An exposed strand edge beside a helix poses a double problem for a binder: backbone groups need hydrogen-bond partners in the proper register, while the neighbouring side chains offer a nonpolar surface fringed with charges. The site considered here, on a YtkA-like protein from Bacillaceae, is of this kind.

The target sequence is: MFTVKIHEEGAGDLEAETFDVRYQANVVFKEKTLAYSNQTGRYEISLKEDSGEEILVTKVGLGW

The starting design, an 85-residue minibinder, is: GSKEEPIIIEAIINFPDVPEELLTEEIVKEAIEEAKKLAPKDGSYEKIKPAKGSKRKYSLPINPGFVLVFDIIQKLVEEKVKEKQ

Predicted complex (target, then binder):
């Protein structure tokens, strides 16, 4: 299982979505990274496997 | 830089399937250079450096469009490491 999570600094976790297939999580991770890149807050987008370390992380947003 | 595109302040790419002792900065740089040819033309690429807390994680401050090739970078690194075994 793979989880894509959106975390906003100072506000907490905004979204989390779990996928059976890594490819599906990759697509959503890319979409969310781009979608939040022009938003005003400070966001951390992550892709993680259930029992493992984070696989991908981006920090995006205009507030950084 | 690009006109209106936001900037990724920091990006971390983990290579969980790569033996730590075989992962080198040179291999990662080669994979990034190859992947740049597939990214959007805004080639505002920053220096890459190891991330704190893991030899398998690399910090990559880049434009948002480059995120589209992160999984390709991971595959290229895996292939390059196998070639050195």
């Amino acid at each position: 299982m793979f989880t894509v999570k959106i975390h906003e600094e100072g506000a907490g976790d905004l979204e989390a979505e779990t996928f059976d297939v890594r490819y599906q999580a990759n697509v959503v991770f890319k979409e969310k990274t781009l979608a939040y890149s022009n938003q005003t807050g400070r966001y951390e987008i992550s892709l993680k496997e259930d029992s493992g370390e984070e696989i991908l992380v981006t920090k995006v947003g205009l507030g950084w | 830089g690009s006109k209106e595109e936001p900037i990724i302040i920091e990006a971390i790419i983990n290579f969980p399937d790569v033996p730590e002792e075989l992962l080198t900065e040179e291999i990662v740089k080669e994979a990034i250079e190859e992947a740049k040819k597939l990214a959007p033309k805004d080639g505002s690429y920053e220096k890459i450096k190891p991330a704190k807390g893991s030899k398998r994680k690399y910090s990559l401050p880049i434009n948002p469009g480059f995120v589209l090739v992160f999984d390709i970078i991971q595959k290229l690194v895996e292939e390059k490491v196998k070639e050195k075994q």

Every structure here is computed, and every statement about binding is deduced from those models without any measurement.

The binder's first strand pairs with the target's, its backbone hydrogen bonding to target I55, V57 and K59. Its second helix lies alongside, setting V67 against target F29, T33 and L34, F70 against target L56 and T58, and D71 in a salt bridge with target K30. Each variant alters the best design so far, initially the starting design, and all changes are in the binder.

Changing I to M at position 12 and F to T at position 70 is expected to reduce affinity greatly. Binder I12 bonds to target V57 through its backbone, while F70 covers target L56 and T58. The variant has no reliably modelled binding mode. Methionine favours strands less than isoleucine and threonine offers far less nonpolar surface than phenylalanine, so either could be responsible.

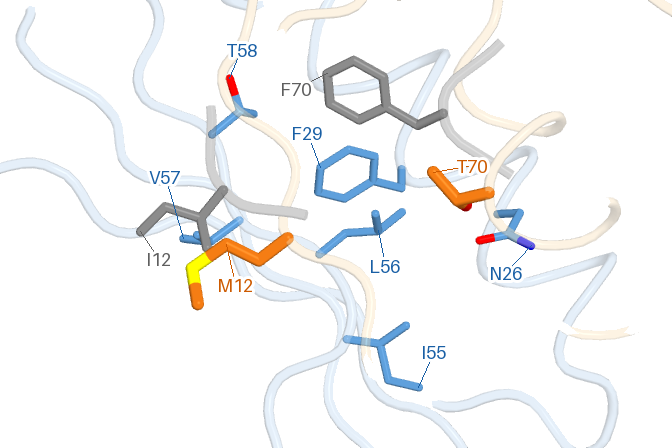
I to M at position 12 and F to T at position 70, with old side chains gray, new ones orange, and target residues, including L56, V57 and T58, blue. The close-ups each come from a single predicted structure, whose polar contacts are dashed; the description keeps to bonds found in a majority of the models.

A change of E to K at position 10 is expected to reduce affinity. On the binder's strand, E10 meets target K59 through backbone hydrogen bonding, packing and a salt bridge. Lysine would turn that attraction into repulsion, a plausible cause, although the new complex is too uncertain to show it.

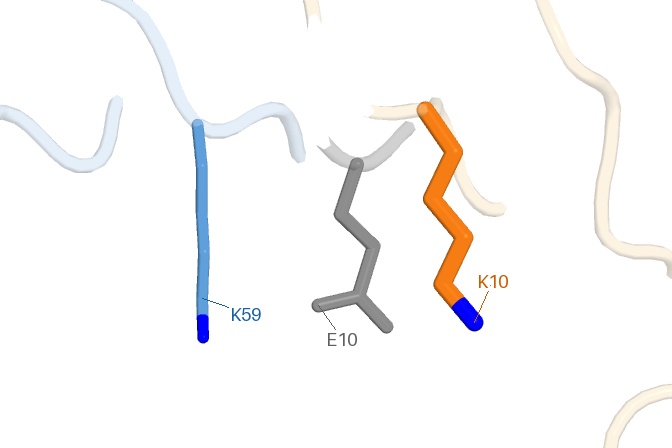
E to K at position 10, beside target K59.

With P to I at position 6 and F to L at position 70, a large reduction in affinity is expected. Binder P6 rests on target S37 and N38 from a loop just before the pairing strand. Losing its rigid ring may loosen that approach, while leucine reshapes the contact with target L56 and T58. No dependable complex emerges, and the effects cannot be separated.

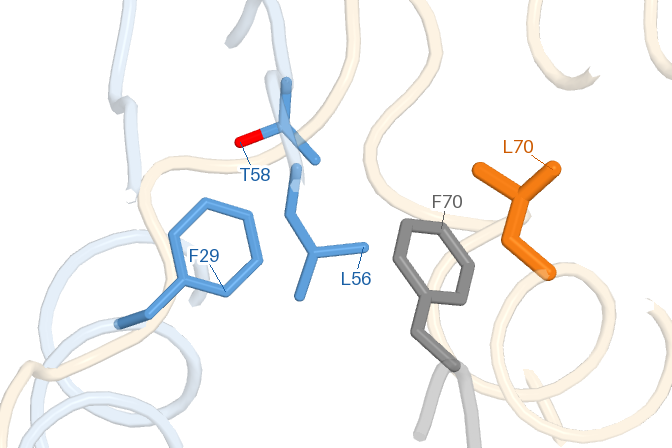
F to L at position 70, overlaid on the earlier pose near target F29, L56 and T58.

The variant with I to Q at position 9 and F to M at position 70 is expected to have reduced affinity. Binder I9 starts out bonded to the backbone of target K59 and touching target W64. Glutamine adds polarity there, and methionine puts a flexible chain in place of the ring over target L56. Either could weaken packing, but the new arrangement is unresolved.

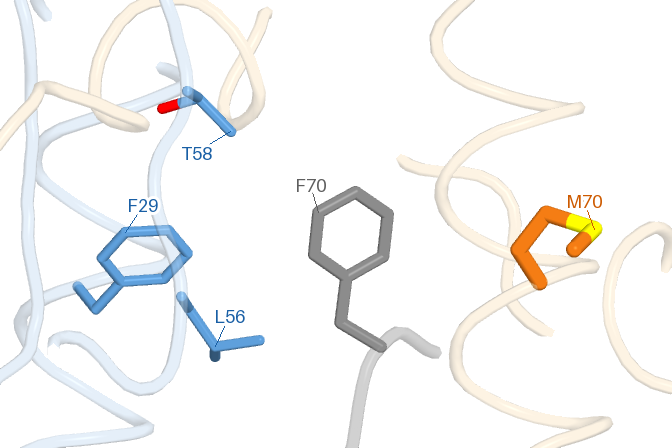
F to M at position 70, superimposed on the earlier pose with target F29, L56 and T58.

Combining E to Y at position 10 with P to Y at position 64 is expected to reduce affinity sharply. One change removes the charge that pairs with target K59; the other puts a bulky ring where a compact proline on the binder's second helix meets target S37. Lost attraction and crowding are both possible, with no trustworthy complex to distinguish them.

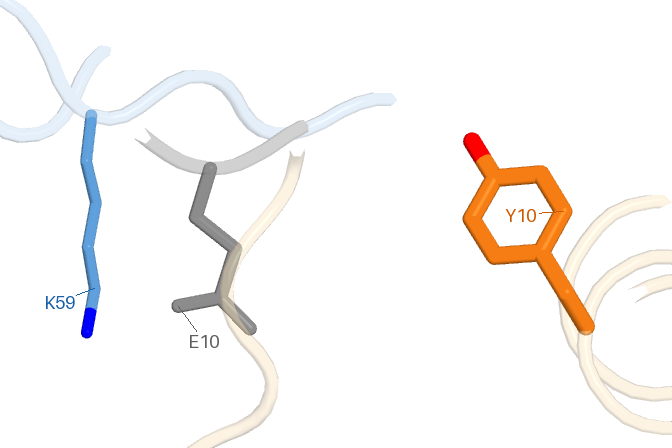
E to Y at position 10, placed on the earlier pose beside target K59.

On its own, N to L at position 14 is expected to reduce affinity greatly. Binder N14 hydrogen bonds to target E53 and the backbone of E54, and both pairs with and leans on target I55. Leucine is similar in size, but its side chain cannot hydrogen bond. The variant cannot be placed with confidence, suggesting that the amide helps fasten this end of the strand.

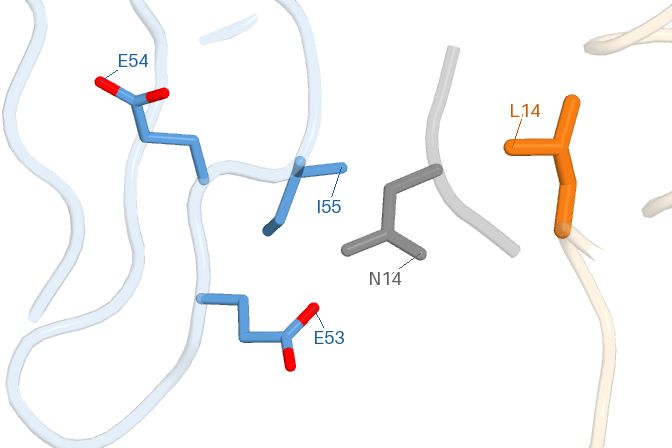
N to L at position 14, overlaid on the earlier pose with target E53, E54 and I55.

Together, F to L at position 70 and I to K at position 72 are expected to enhance affinity greatly. Binder L70 keeps the contact with target L56 and releases T58, which binder I9 now touches. Binder D71 gains packing against target N26, Q74 bonds to the backbone of target I55, and P6 leaves target S37.

The smaller leucine may let helix and strand settle more closely onto the target. Yet it also appears in the unfavourable variant with isoleucine at position 6, and lysine at 72 could act through the binder's fold, although neither residue there holds a target contact. The credit belongs to the pair, and both changes pass into the new best design so far.

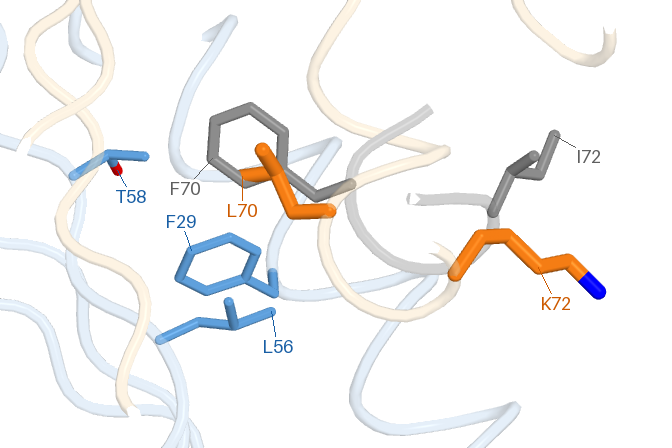
F to L at position 70 and I to K at position 72, with target F29, L56 and T58.

A change of I to K at position 9 is expected to reduce affinity severely. Binder I9 now lies against target T58 and V60. Lysine would bring a charge into this largely nonpolar contact, and the cost of stripping away its water may explain why no convincing complex forms.

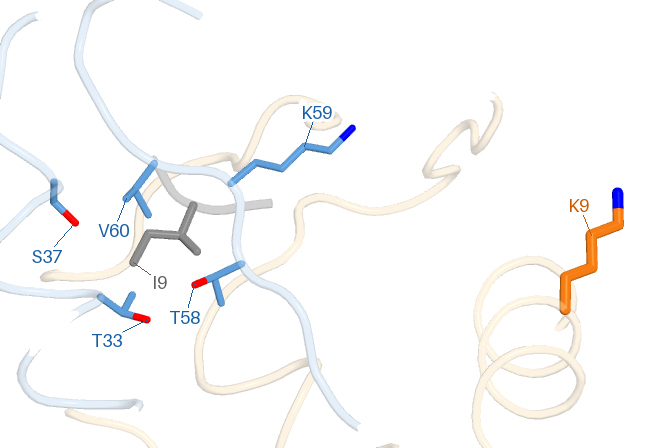
I to K at position 9, set on the earlier pose near target T33, T58 and V60.

For E to R at position 10 with A to L at position 11, the expectation is much reduced affinity. Binder E10 pairs with and lies along target K59, while A11 only grazes target V57 and T58. Arginine could repel the lysine, and leucine could wedge the strands apart, though the modelled placement is too doubtful to confirm either.

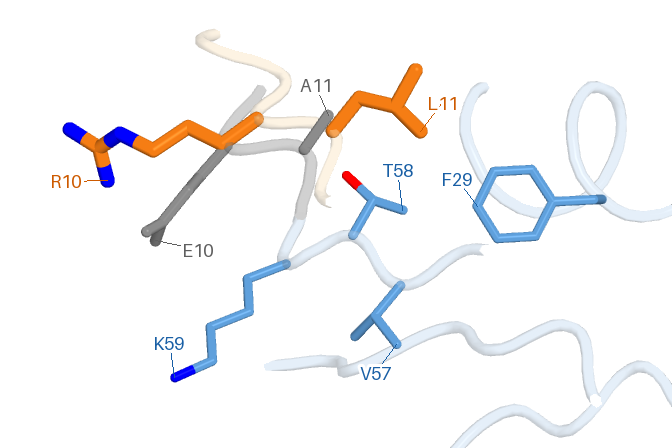
E to R at position 10 and A to L at position 11, with target F29, V57, T58 and K59.

Pairing I to K at position 9 with I to Y at position 13 is expected to reduce affinity greatly. These isoleucines contact target T58 and V60, and target L56, respectively, and without them the binder finds no clear position. Since the lysine is damaging by itself, little can be concluded about the tyrosine.

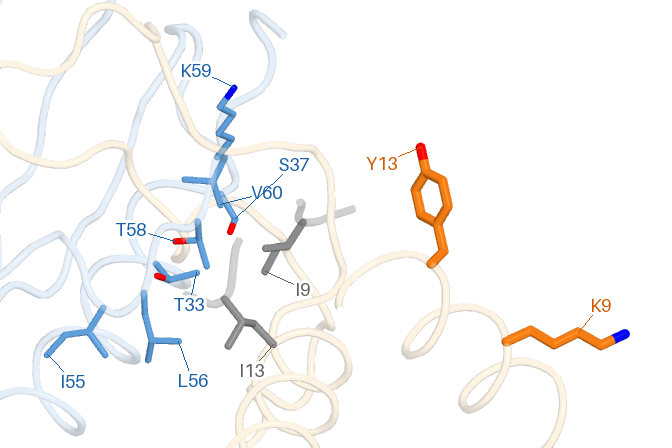
I to K at position 9 and I to Y at position 13, overlaid on the earlier pose near target L56, T58 and V60.

Changing N to D at position 14 and D to F at position 71 is expected to reduce affinity steeply. Binder D14 retains its backbone bond and packing with target I55, but loses the hydrogen bonds to target E53 and E54 and brings a negative charge close to E53. Binder F71 extends its position's packing from target N26 to F29 and L56, and binder P16 reaches target I55. The added packing apparently cannot repay the polar costs, which may include removing the acid near target K30.

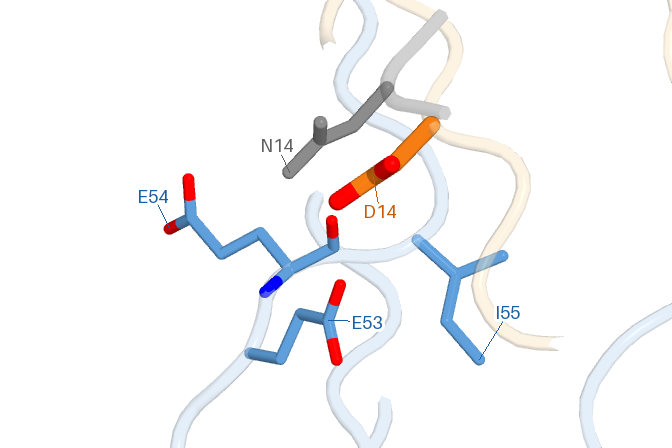
N to D at position 14, among target E53, E54 and I55.

The single change of G to A at position 43 is expected to enhance affinity. This binder loop position has no lasting contact with the target before or after, and elsewhere binder L68 stops packing against target K30, so the contacts do not explain the gain. Alanine may steady the loop by restricting its backbone. This variant becomes the best design so far, carrying A43 along with L70 and K72.

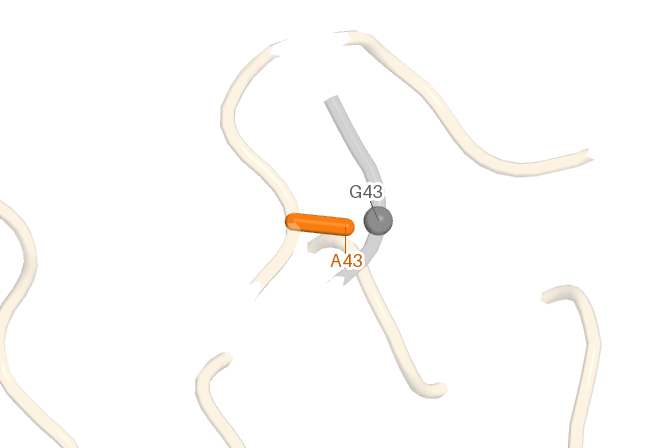
G to A at position 43, with no target residue near enough to be drawn.

With E to Q at position 10 and V to M at position 67, affinity is expected to be greatly reduced. Binder Q10 keeps the backbone bond to target K59 but no longer packs against it. Where V67 touches target K30, T33 and L34, M67 gives up L34 and reaches F29 and T58. Binder P64 picks up target L34, and D71 trades its salt bridge with target K30 for a hydrogen bond to target N26. The helix appears to shift, and weaker engagement of both target lysines may outweigh the new contacts.

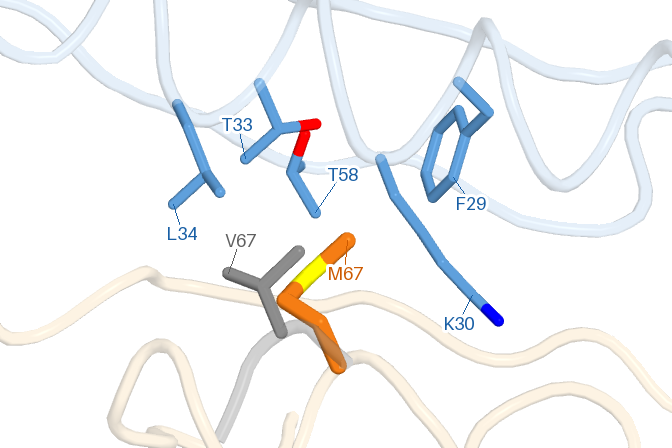
V to M at position 67, surrounded by target F29, K30, T33, L34 and T58.

Introducing I to Y at position 13 and V to Y at position 67 is expected to reduce affinity heavily. Binder I13 sits on target L56 and V67 fits against the target helix. Large rings in place of these compact side chains may hold the surfaces apart, but there is no credible complex in which to check this.

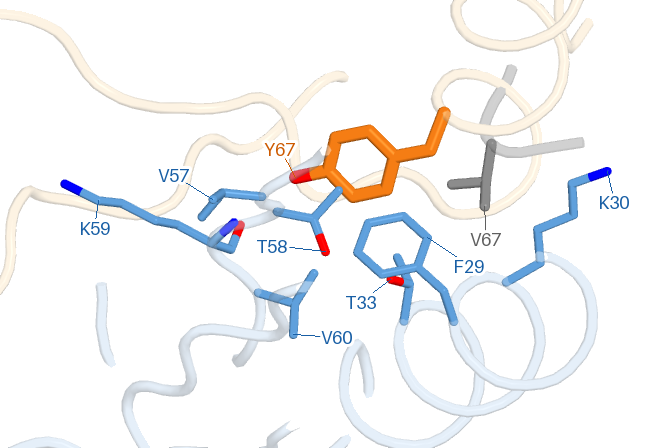
V to Y at position 67, superimposed on the earlier pose near target F29, K30, T33 and T58.

When A to S at position 11 accompanies V to Y at position 67, a large reduction in affinity is again expected. Serine adds a hydroxyl where alanine brushes target V57 and T58, and tyrosine replaces the valine against target K30, T33 and L34. The binding geometry is again undetermined. Suspicion falls on the shared tyrosine, although no variant isolates it.

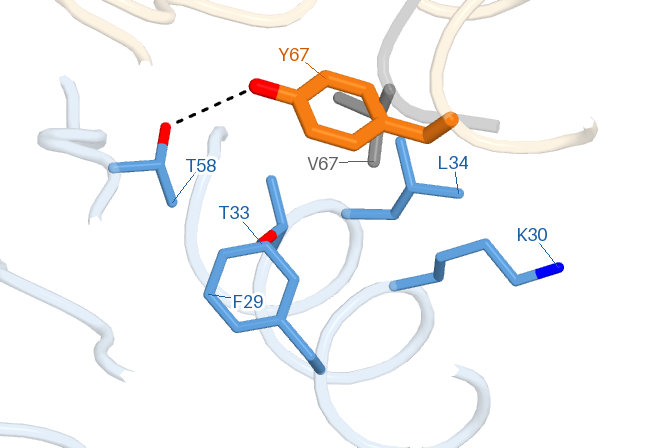
V to Y at position 67, with target F29, K30, T33, L34 and T58.

The changes I to V at position 9 and V to I at position 69 are expected to reduce affinity. In the best design so far, I9 spans target T33, T58 and V60, linking the target's helix and strand. Valine, one carbon smaller, keeps T58 and V60 but misses T33. That is a likely cause, though binder position 69, without a persistent target contact in either form, could act indirectly.

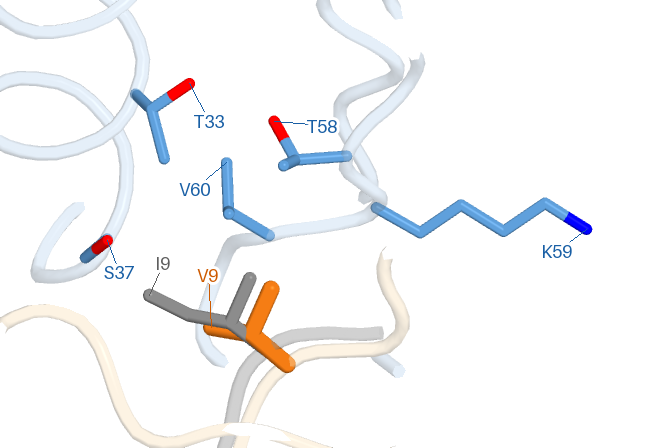
I to V at position 9, near target T33, T58 and V60.

Taken alone, A to Q at position 11 is expected to reduce affinity greatly. Binder A11 makes only glancing contact with target V57 and T58, yet glutamine leaves no well-defined complex. The position may have little room for extra bulk or polarity, a reading consistent with the leucine and serine variants.

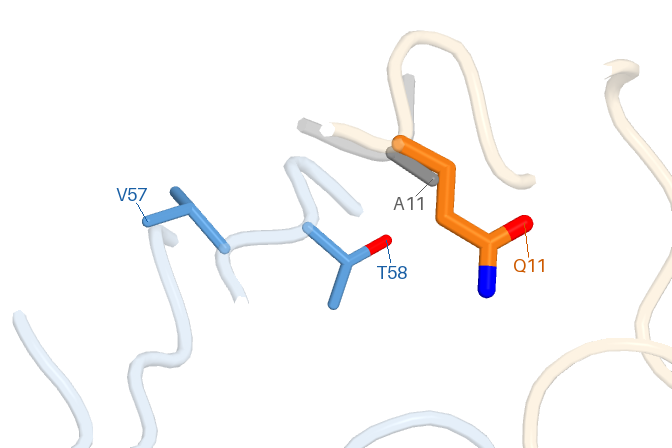
A to Q at position 11, opposite target V57 and T58.

From I to D at position 9 with L to F at position 60, greatly reduced affinity is expected. Aspartate would put a short, charged group where isoleucine covers target T33, T58 and V60. Binder L60, on the second strand, has no regular target contact, so phenylalanine would more probably affect the fold. The prediction settles on no clear complex, and either change may contribute.

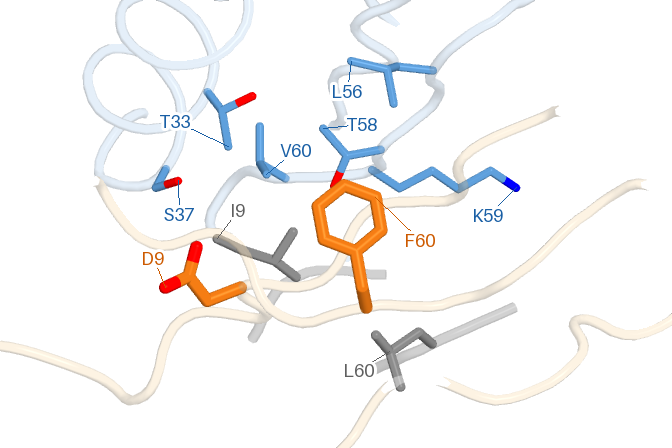
I to D at position 9 and L to F at position 60, with target T33, L56, T58 and V60.

The best design overall carries G to A at position 43, F to L at position 70 and I to K at position 72. Together they are expected to enhance affinity greatly over the start, and the interface is predicted with confidence.

Its sequence is: GSKEEPIIIEAIINFPDVPEELLTEEIVKEAIEEAKKLAPKDASYEKIKPAKGSKRKYSLPINPGFVLVLDKIQKLVEEKVKEKQ

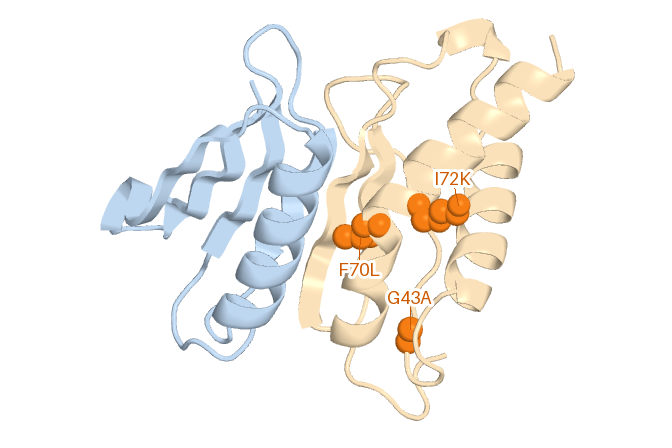
The whole final complex, with the target pale blue, the binder pale orange and the side chains that differ from the start as orange spheres.

For this target, the predictions favour a binder strand whose backbone at positions 10, 12 and 14 pairs with target K59, V57 and I55. Along it they prefer isoleucine at 9 to span target T33, T58 and V60, an acid at 10 beside target K59, a small alanine at 11, and a neutral amide at 14 to bond with target E53 and E54. Binder I13 and L70 supply aliphatic cover for target L56. On the helix, the favoured design keeps a compact V67 against target K30, T33 and L34, an acidic D71 paired with target K30, and Q74 bonded to the backbone of target I55. Away from the interface, it includes A43 and, tested only alongside L70, K72. The predictions argue against charge at 9, positive charge at 10, larger residues at 11 and loss of the amide at 14, and, less certainly because other changes came with them, against bulkier side chains at 67.